# Nanobody mutations against a carrier domain: a stepwise account

## The chemical problem at the site

The target is a carrier domain-containing protein from Pseudonocardiaceae, and the binder is a nanobody. Carrier domains typically hold their substrates on a cofactor attached to a conserved serine.

The surface considered here is mostly helical and chemically mixed. Target residues Val42, Val44, Leu45, Val61 and Phe65 offer greasy side chains, while Ser41, Gln46, Asn49 and Gln52 are polar, and Glu53, Glu58 and Arg62 carry charge. A binder has to cover the greasy part without burying polar or charged groups unpaired. All structures and binding outcomes described below are computed by a prediction model, not measured.

Target sequence: MTETGTNSGADVGETVTLIWREVLAVPVDENSDFFESGGHSVAVLQIINRIQECYGTELSVRDVFENSVLGDFIGVVRTRVNG

Starting nanobody: QVQLQESGGGLVQPGGSLRLSCAASGSISSILVVGWYRQAPGKQRELVAAIEVGGSTFYADSVKGRFTISRDNAKNTVYLQMNSLKPEDTAVYYCTALDLPTLQLYWGQGTQVTVSS

Folding the sequences together gives this model.
């Protein structure tokens, strides 16, 4: 079993940003919009899956669609991880 | 509401093939993407393959070149063709579907795949 690192809430922003970069295959920063960066429904599944793998937290597709700017999405993830 | 039924699992020897089916019923007109996940005992669930309404696909690195996801829109069914199976592919395989209006992932009950010599 290959270990996937478990990040604390303090590193959530870096981990989520890396996930978006890997899934979307483009550079992103906190001001990047999911849809303008090429996001689509397969990418949504990949992002939710990766976050569940990292933190054990279940996000919905709605969390992605309603928080499509990376900085806002990071905030949602932090809340779910720390909540 | 979407209902998903998986089929096609079973016992197969290494190097063998299986074809999983995921049939969708209910309120299916707005399904955007169908995905296959798997979970082996003691391991995290992983996304294996997905196909969206526009035809784009995803495959996990561990299955690229061996698994093919496809869709039959007339039957509202998605298939996962699994070739060159390895013991590491042993898991319960789950079908999921993303519904646009609700933005929810719907899950099937799972089908067991066992690859053993």
């Amino acid at each position: 079993m290959t270990e996937t690192g478990t990040n604390s809430g303090a590193d959530v922003g870096e981990t989520v940003t890396l996930i978006w970069r890997e899934v979307l295959a483009v550079p992103v920063d906190e001001n990047s919009d999911f849809f303008e960066s090429g996001g689509h429904s397969v990418a949504v599944l990949q992002i939710i899956n990766r976050i569940q793998e990292c933190y054990g937290t279940e996000l919905s597709v709605r969390d992605v669609f309603e928080n499509s700017v990376l900085g806002d999405f990071i905030g949602v993830v932090r809340t779910r991880v720390n909540g | 509401q979407v209902q998903l039924q998986e089929s096609g699992g079973g016992l197969v020897q290494p190097g063998g093939s299986l074809r999983l089916s995921c049939a969708a019923s209910g309120s299916i007109s707005s399904i955007l993407v169908v995905g296959w996940y798997r979970q082996a005992p003691g391991k995290q669930r992983e996304l294996v393959a997905a196909i969206e309404v526009g035809g784009s696909t995803f495959y996990a690195d561990s299955v690229k070149g061996r698994f093919t996801i496809s869709r039959d829109n007339a039957k509202n069914t998605v298939y996962l063709q699994m070739n060159s199976l390895k013991p590491e592919d042993t898991a319960v395989y789950y079908c999921t579907a993303l519904d646009l209006p609700t933005l929810q992932l719907y899950w099937g009950q799972g089908t067991q795949v066992t690859v053993s010599s």

Binder residues are numbered sequentially along this chain, not by an antibody scheme. For the starting design, the model does not settle on a credible placement against the target, so its contacts cannot be described.

## Step 1: Glu52Asn + Leu98Met

This pair of mutations, one in CDR2 and one in CDR3, outperforms the starting design in silico and becomes the running best. A credible placement now appears. In it, binder Asn52 rests against target Val42, and binder Met98 lies among target Ser41, Val44, Leu45 and Val61. Replacing a charged residue with a neutral one beside a valine plausibly helps, as does a long, flexible, greasy side chain at 98. The two changes arrive together, so neither can be credited alone.

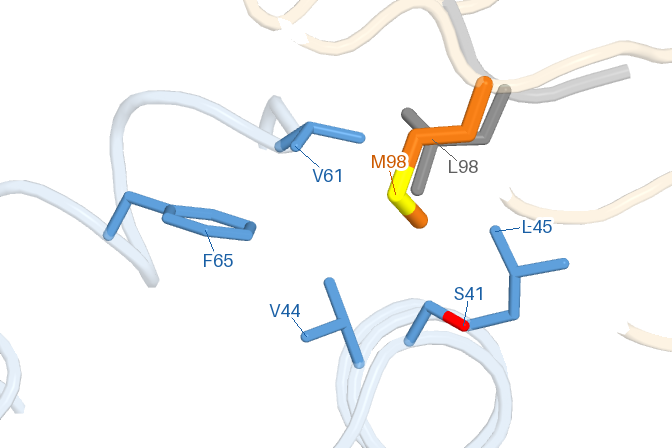
Leu98Met in close-up, with the old side chain in gray, the new one in orange, and target residues Ser41, Val44, Leu45, Val61 and Phe65 in blue. Throughout, dashed lines are the polar contacts of just the one model drawn; the text counts only contacts that most of the models share.

## Step 2: Phe58His + Met98Leu

The calculation disfavors this pair, and the running best stands. Before the change, Phe58 in CDR2 covers target Gln46, and Met98 occupies its greasy pocket of contacts. Afterwards the model finds no dependable placement, so there are no new contacts to compare. Histidine is more polar than phenylalanine, which may weaken position 58, but the return to leucine at 98 could also contribute.

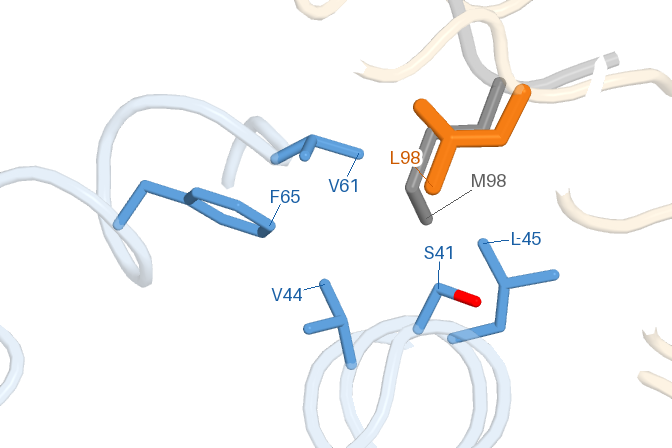
Met98Leu in close-up, with target residues Ser41, Val44, Leu45, Val61 and Phe65.

## Step 3: Ile51Lys

This CDR2 mutation makes essentially no difference to the predicted outcome, and the running best is retained. Ile51 only grazes target Val42, and Lys51 does the same. A position with so little contact probably has little to lose, even when a greasy side chain becomes a charged one.

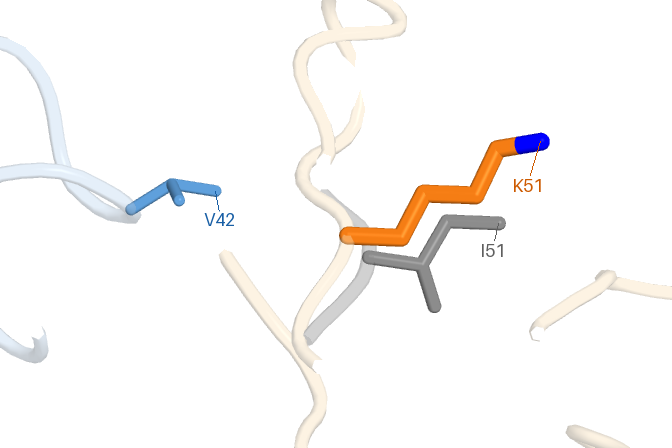
Ile51Lys in close-up, with target residue Val42.

## Step 4: Ile51Met + Thr102Ile + Leu103Phe

Together these mutations underperform the running best in silico and are not carried forward. In the running best, the backbone of Thr102 hydrogen-bonds to target Arg62, and the neighboring Leu103 sits against Val61, Arg62 and Phe65. The triple variant has no reliable modelled placement. The larger ring at 103 may fit less well than leucine, but the combination does not show which change is responsible.

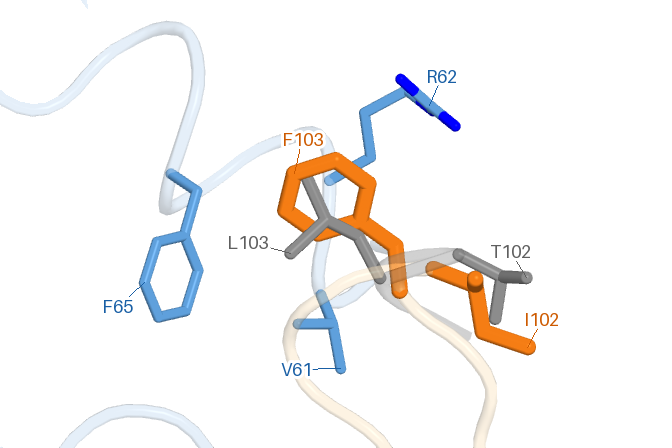
Thr102Ile and Leu103Phe in close-up, with target residues Val61, Arg62 and Phe65.

## Step 5: Val33Ala + Asn52Ile + Phe58Tyr

A large predicted loss follows from this combination, so the running best remains in place. Val33 in CDR1 touches target Ser41, Val42 and Leu45; Asn52 lies against Val42; Phe58 covers Gln46. None of these contacts can be traced in the variant, whose placement is unresolved. Losing the polar group at 52 is one possible cause, since Ser41 is nearby, but three simultaneous changes leave the blame open.

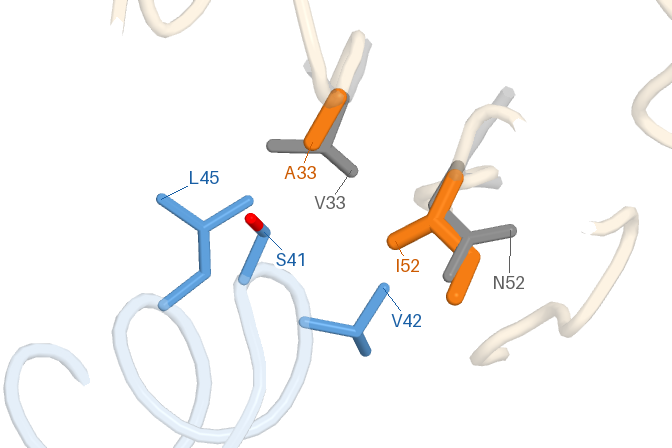
Val33Ala and Asn52Ile in close-up, with target residues Ser41, Val42 and Leu45.

## Step 6: Gly35Met

This single CDR1 mutation is strongly disfavored by the calculation, and the glycine stays. Gly35 makes only slight contact with target Leu45. Methionine adds a long side chain where there was none, and the model loses its confident placement. Crowding is the likely explanation, given the difference in size.

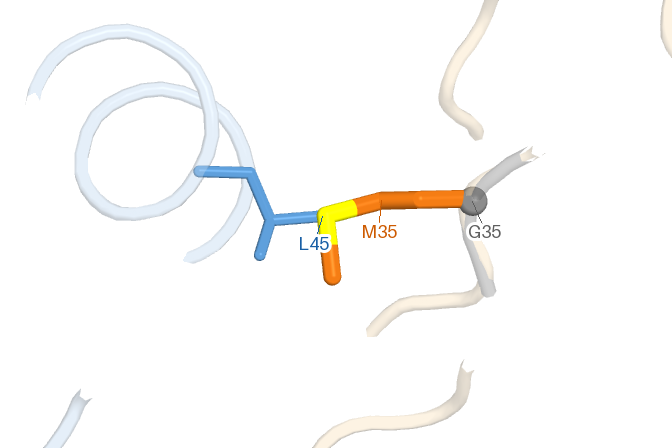
Gly35Met laid onto the earlier design's pose, with target residue Leu45.

## Step 7: Ile51Val + Met98Gln + Leu103Trp

The triple mutation is expected to reduce affinity by a wide margin, and the running best is unchanged. It alters both major CDR3 contacts at once: Met98, against Ser41, Val44, Leu45 and Val61, and Leu103, against Val61, Arg62 and Phe65. No trustworthy arrangement remains. Glutamine is polar where the surroundings are largely greasy, and tryptophan is much bulkier than leucine; either could hurt, and their effects are not separated.

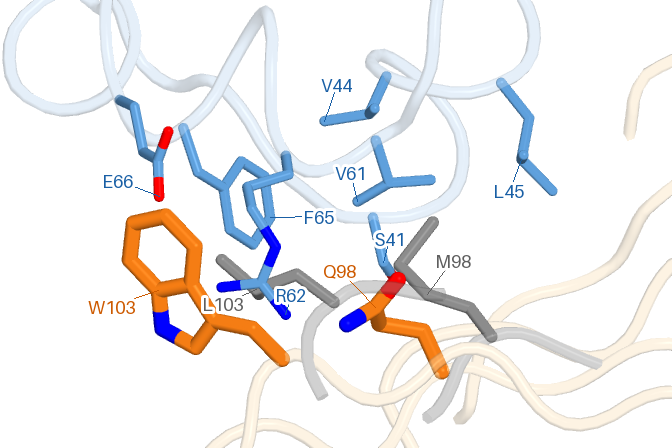
Met98Gln and Leu103Trp in close-up, with target residues Ser41, Val44, Leu45, Val61, Arg62, Phe65 and Glu66.

## Step 8: Phe58Leu

Against the running best, this lone CDR2 mutation fares far worse in the prediction and is set aside. Phe58 lies over target Gln46, whereas the leucine variant yields no settled placement. Leucine is greasy but lacks an aromatic ring, so the result suggests that greasiness alone is not enough at 58.

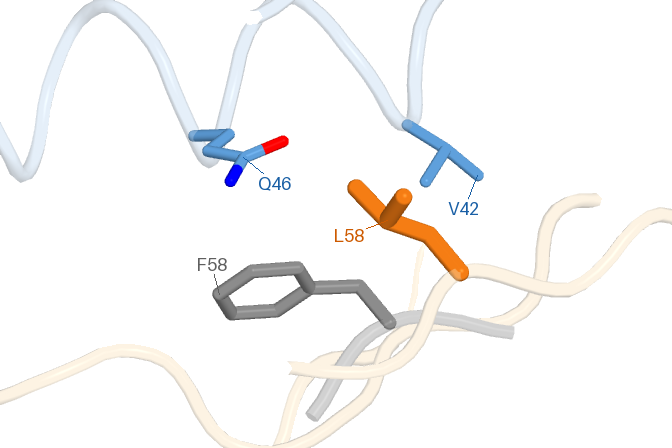
Phe58Leu in close-up, with target residues Val42 and Gln46.

## Step 9: Ser56Asn + Leu103Lys + Leu105Lys

The calculation heavily disfavors this set, leaving the running best as it was. Ser56 has only marginal contact with target Val42, but the two leucines do more: Leu103 meets Val61, Arg62 and Phe65, and Leu105 meets Leu45 and Val61. The model cannot place the variant with confidence. Two lysines bring positive charge to a greasy area that also contains the positively charged Arg62, a plausible reason for the loss, though the mutations are not tested separately.

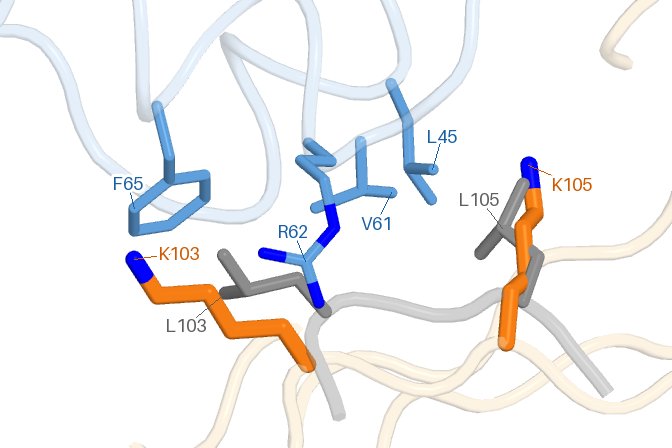
Leu103Lys and Leu105Lys laid onto the earlier design's pose, with target residues Leu45, Val61, Arg62 and Phe65.

## Step 10: Leu32Trp + Ala50Gly

This pair underperforms by a large margin in silico, and neither mutation is kept. Leu32 in CDR1 sits against target Ser41, and Ala50 in CDR2 against Val42. With both altered, the placement is no longer credible. One change adds considerable bulk and the other removes a small greasy group; the pair does not reveal which matters more.

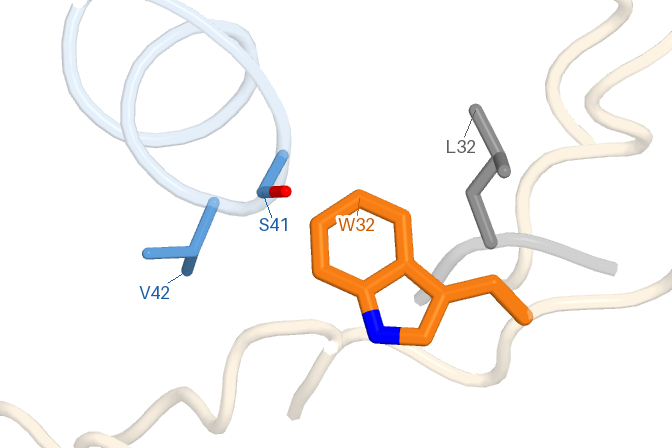
Leu32Trp in close-up, with target residues Ser41 and Val42.

## Step 11: Ser56Ile

The calculation favors this single CDR2 mutation, which enters the running best. Ser56 has a slight contact with target Val42; Ile56 makes a fuller one and also reaches His40. A larger, greasier side chain suits the neighboring valine, which probably accounts for the expected gain in affinity.

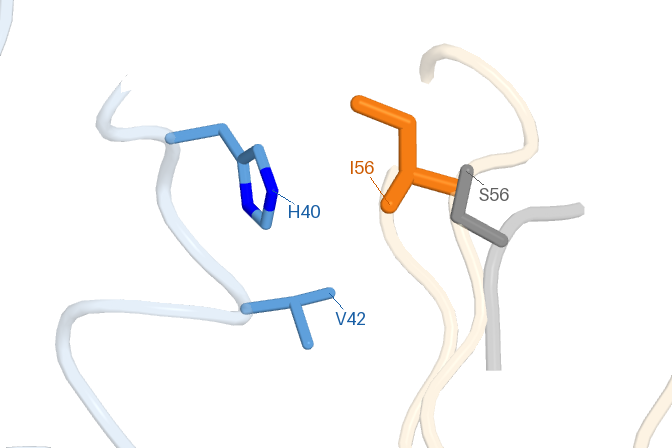
Ser56Ile in close-up, with target residues His40 and Val42.

## Step 12: Phe58His

Tested alone on the updated running best, this mutation brings a large predicted loss and is rejected. Phe58 again covers target Gln46, and the histidine variant again lacks a dependable placement. Histidine keeps an aromatic ring, but a smaller and more polar one, which may explain why it does not substitute for phenylalanine. The change is therefore damaging in the model without any help from position 98.

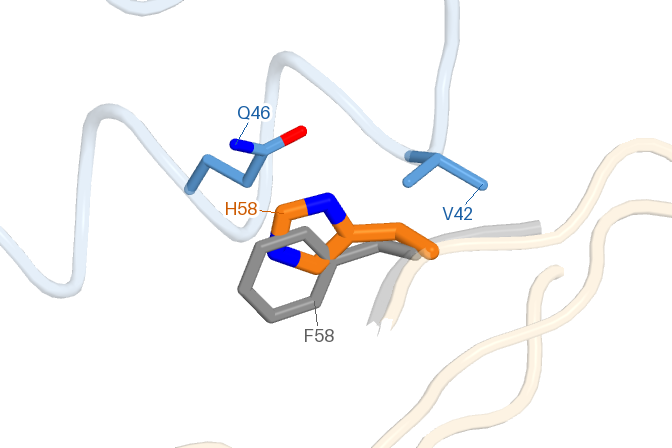
Phe58His laid onto the earlier design's pose, with target residues Val42 and Gln46.

## Step 13: Ile56Leu

Leucine at this position is expected to reduce affinity relative to isoleucine, so Ile56 stays. Both side chains rest against target His40 and Val42, and both are greasy and of equal size. The listed contacts do not explain the difference.

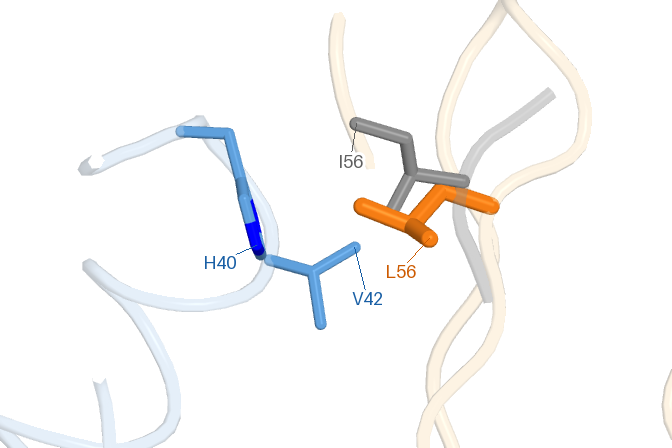
Ile56Leu in close-up, with target residues His40 and Val42.

## Step 14: Val33Ala

On its own, this CDR1 mutation outperforms the running best by a large margin in silico and is carried forward. Val33 touches target Ser41, Val42 and Leu45, while Ala33 keeps only Ser41. Elsewhere, binder Met98 gains contact with Ser41, and the backbone of Leu103 gains a hydrogen bond with the backbone of Arg62. The smaller side chain may let the rest of the interface settle better, so fewer contacts at one residue need not mean a poorer predicted complex.

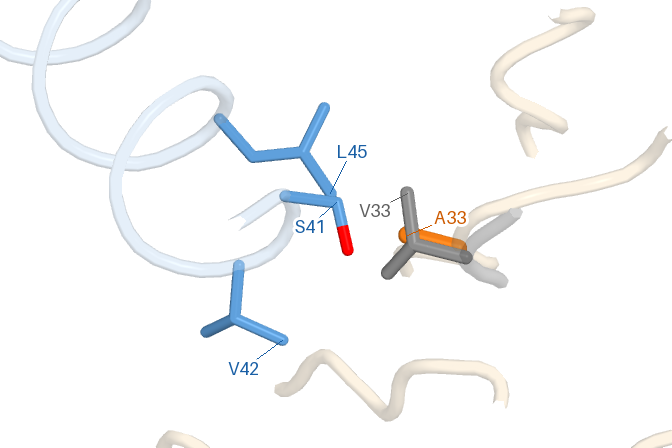
Val33Ala in close-up, with target residues Ser41, Val42 and Leu45.

## Step 15: Phe58Tyr + Pro101Ser + Thr102Asp

The combination is favored by the calculation and becomes the new running best. Tyr58 covers target Gln46 as Phe58 does, and residue 101 has no steady target contact in either form. The backbone of residue 102 keeps its hydrogen bond to Arg62, although the Leu103 backbone bond to that residue is lost. Aspartate's negative charge is compatible with nearby Arg62, but the contacts do not establish which mutation brings the improvement.

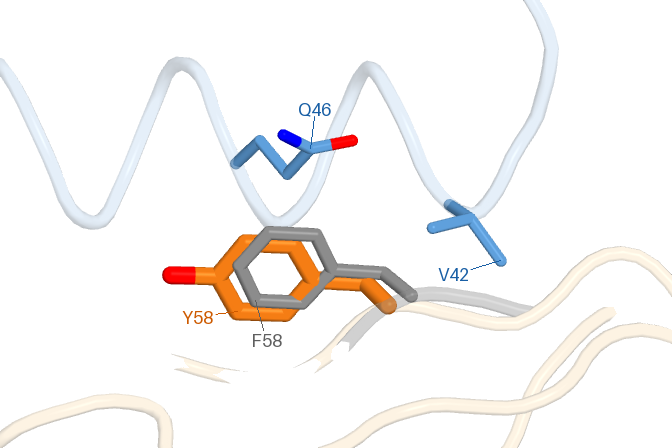
Phe58Tyr in close-up, with target residues Val42 and Gln46.

## Step 16: Ile28Thr + Gln104Glu

These mutations leave the predicted outcome about where it was, and the running best is not replaced. Neither position, one in CDR1 and the other in CDR3, has a steady target contact before or after the change. That absence fits the neutral result.

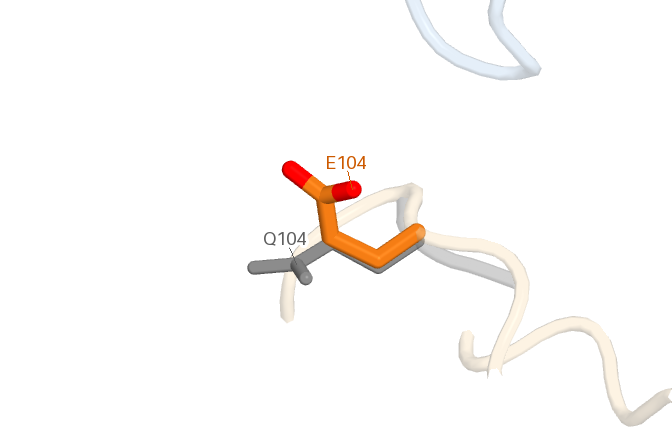
Gln104Glu in close-up, with no target residue close enough to be drawn.

## Step 17: Gly35Leu + Ile51Val + Leu103Ile

Affinity is expected to fall sharply with this trio, and the running best is kept. Gly35 lightly touches target Leu45, Ile51 has a similarly slight contact with Val42, and Leu103 lies against Val61, Arg62 and Phe65. The variant has no confident placement. Added bulk at 35 is a plausible contributor, but the altered leucine at 103 prevents a firm assignment.

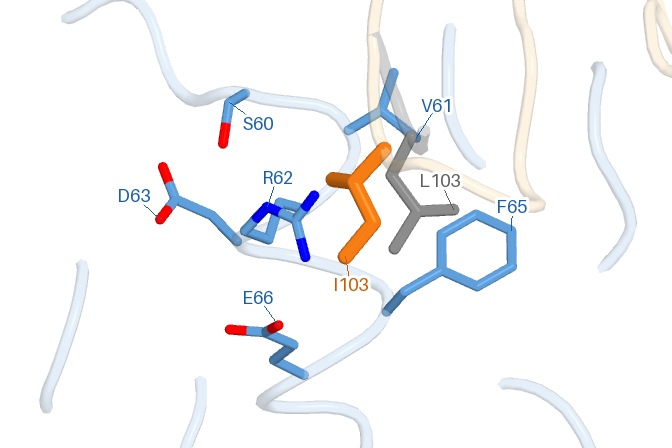
Leu103Ile laid onto the earlier design's pose, with target residues Ser60, Val61, Arg62, Asp63, Phe65 and Glu66.

## The final design

The overall best is the design reached with Phe58Tyr + Pro101Ser + Thr102Asp. It is predicted to be far better than the starting nanobody, and its modelled interface is confident.

Final nanobody: QVQLQESGGGLVQPGGSLRLSCAASGSISSILAVGWYRQAPGKQRELVAAINVGGITYYADSVKGRFTISRDNAKNTVYLQMNSLKPEDTAVYYCTAMDLSDLQLYWGQGTQVTVSS

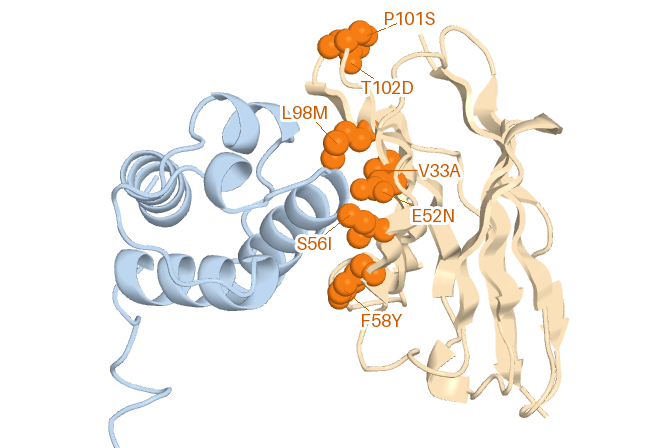
The whole final complex, with the target in pale blue, the binder in pale orange, and side chains that differ from the start shown as orange spheres.

## What this target wants from a binder

The predictions favor a greasy CDR3 core. Binder Met98 covers target Ser41, Val44, Leu45 and Val61; Leu103 covers Val61, Arg62 and Phe65; Leu105 covers Leu45 and Val61. Leucine is the safest choice at 103, since every set containing phenylalanine, tryptophan, lysine or isoleucine there does worse, though none isolates that position. Lysine at 105 and glutamine at 98 likewise appear only in losing combinations.

CDR2 needs more varied chemistry. Position 58 favors a large aromatic ring over target Gln46: phenylalanine and tyrosine are both compatible with good predictions, while leucine and histidine each fail alone. Position 56 favors isoleucine against His40 and Val42, ahead of serine or leucine. Asn52 touches Val42 and hydrogen-bonds to Ser41 in the final model; glutamate and isoleucine look less suitable there, but only from combined changes. Ala50 also rests against Val42.

In CDR1, small is the theme: alanine is favored over valine at 33, and glycine at 35 should be kept, since methionine alone is strongly disfavored. Leu32 meets Ser41 and is best left alone on present evidence.

The framework also contributes. Leu47 covers target Leu45, Gln46 and Asn49, and its backbone hydrogen-bonds to Asn49. The Gln44 side chain hydrogen-bonds to the backbone of Gln52, and Arg45 forms a salt bridge with Glu58. These framework residues are never varied, so their importance is inferred from contacts alone. At 102, the backbone bond to Arg62 persists with threonine or aspartate, and aspartate belongs to the best design without having been tested separately.

The predictions therefore advise against bulk at 35, loss of the large ring at 58, and positive charge in the greasy CDR3 core. Position 51 tolerates lysine, and the paired changes at 28 and 104 are neutral, so these sites offer room for variation but little expected gain in affinity.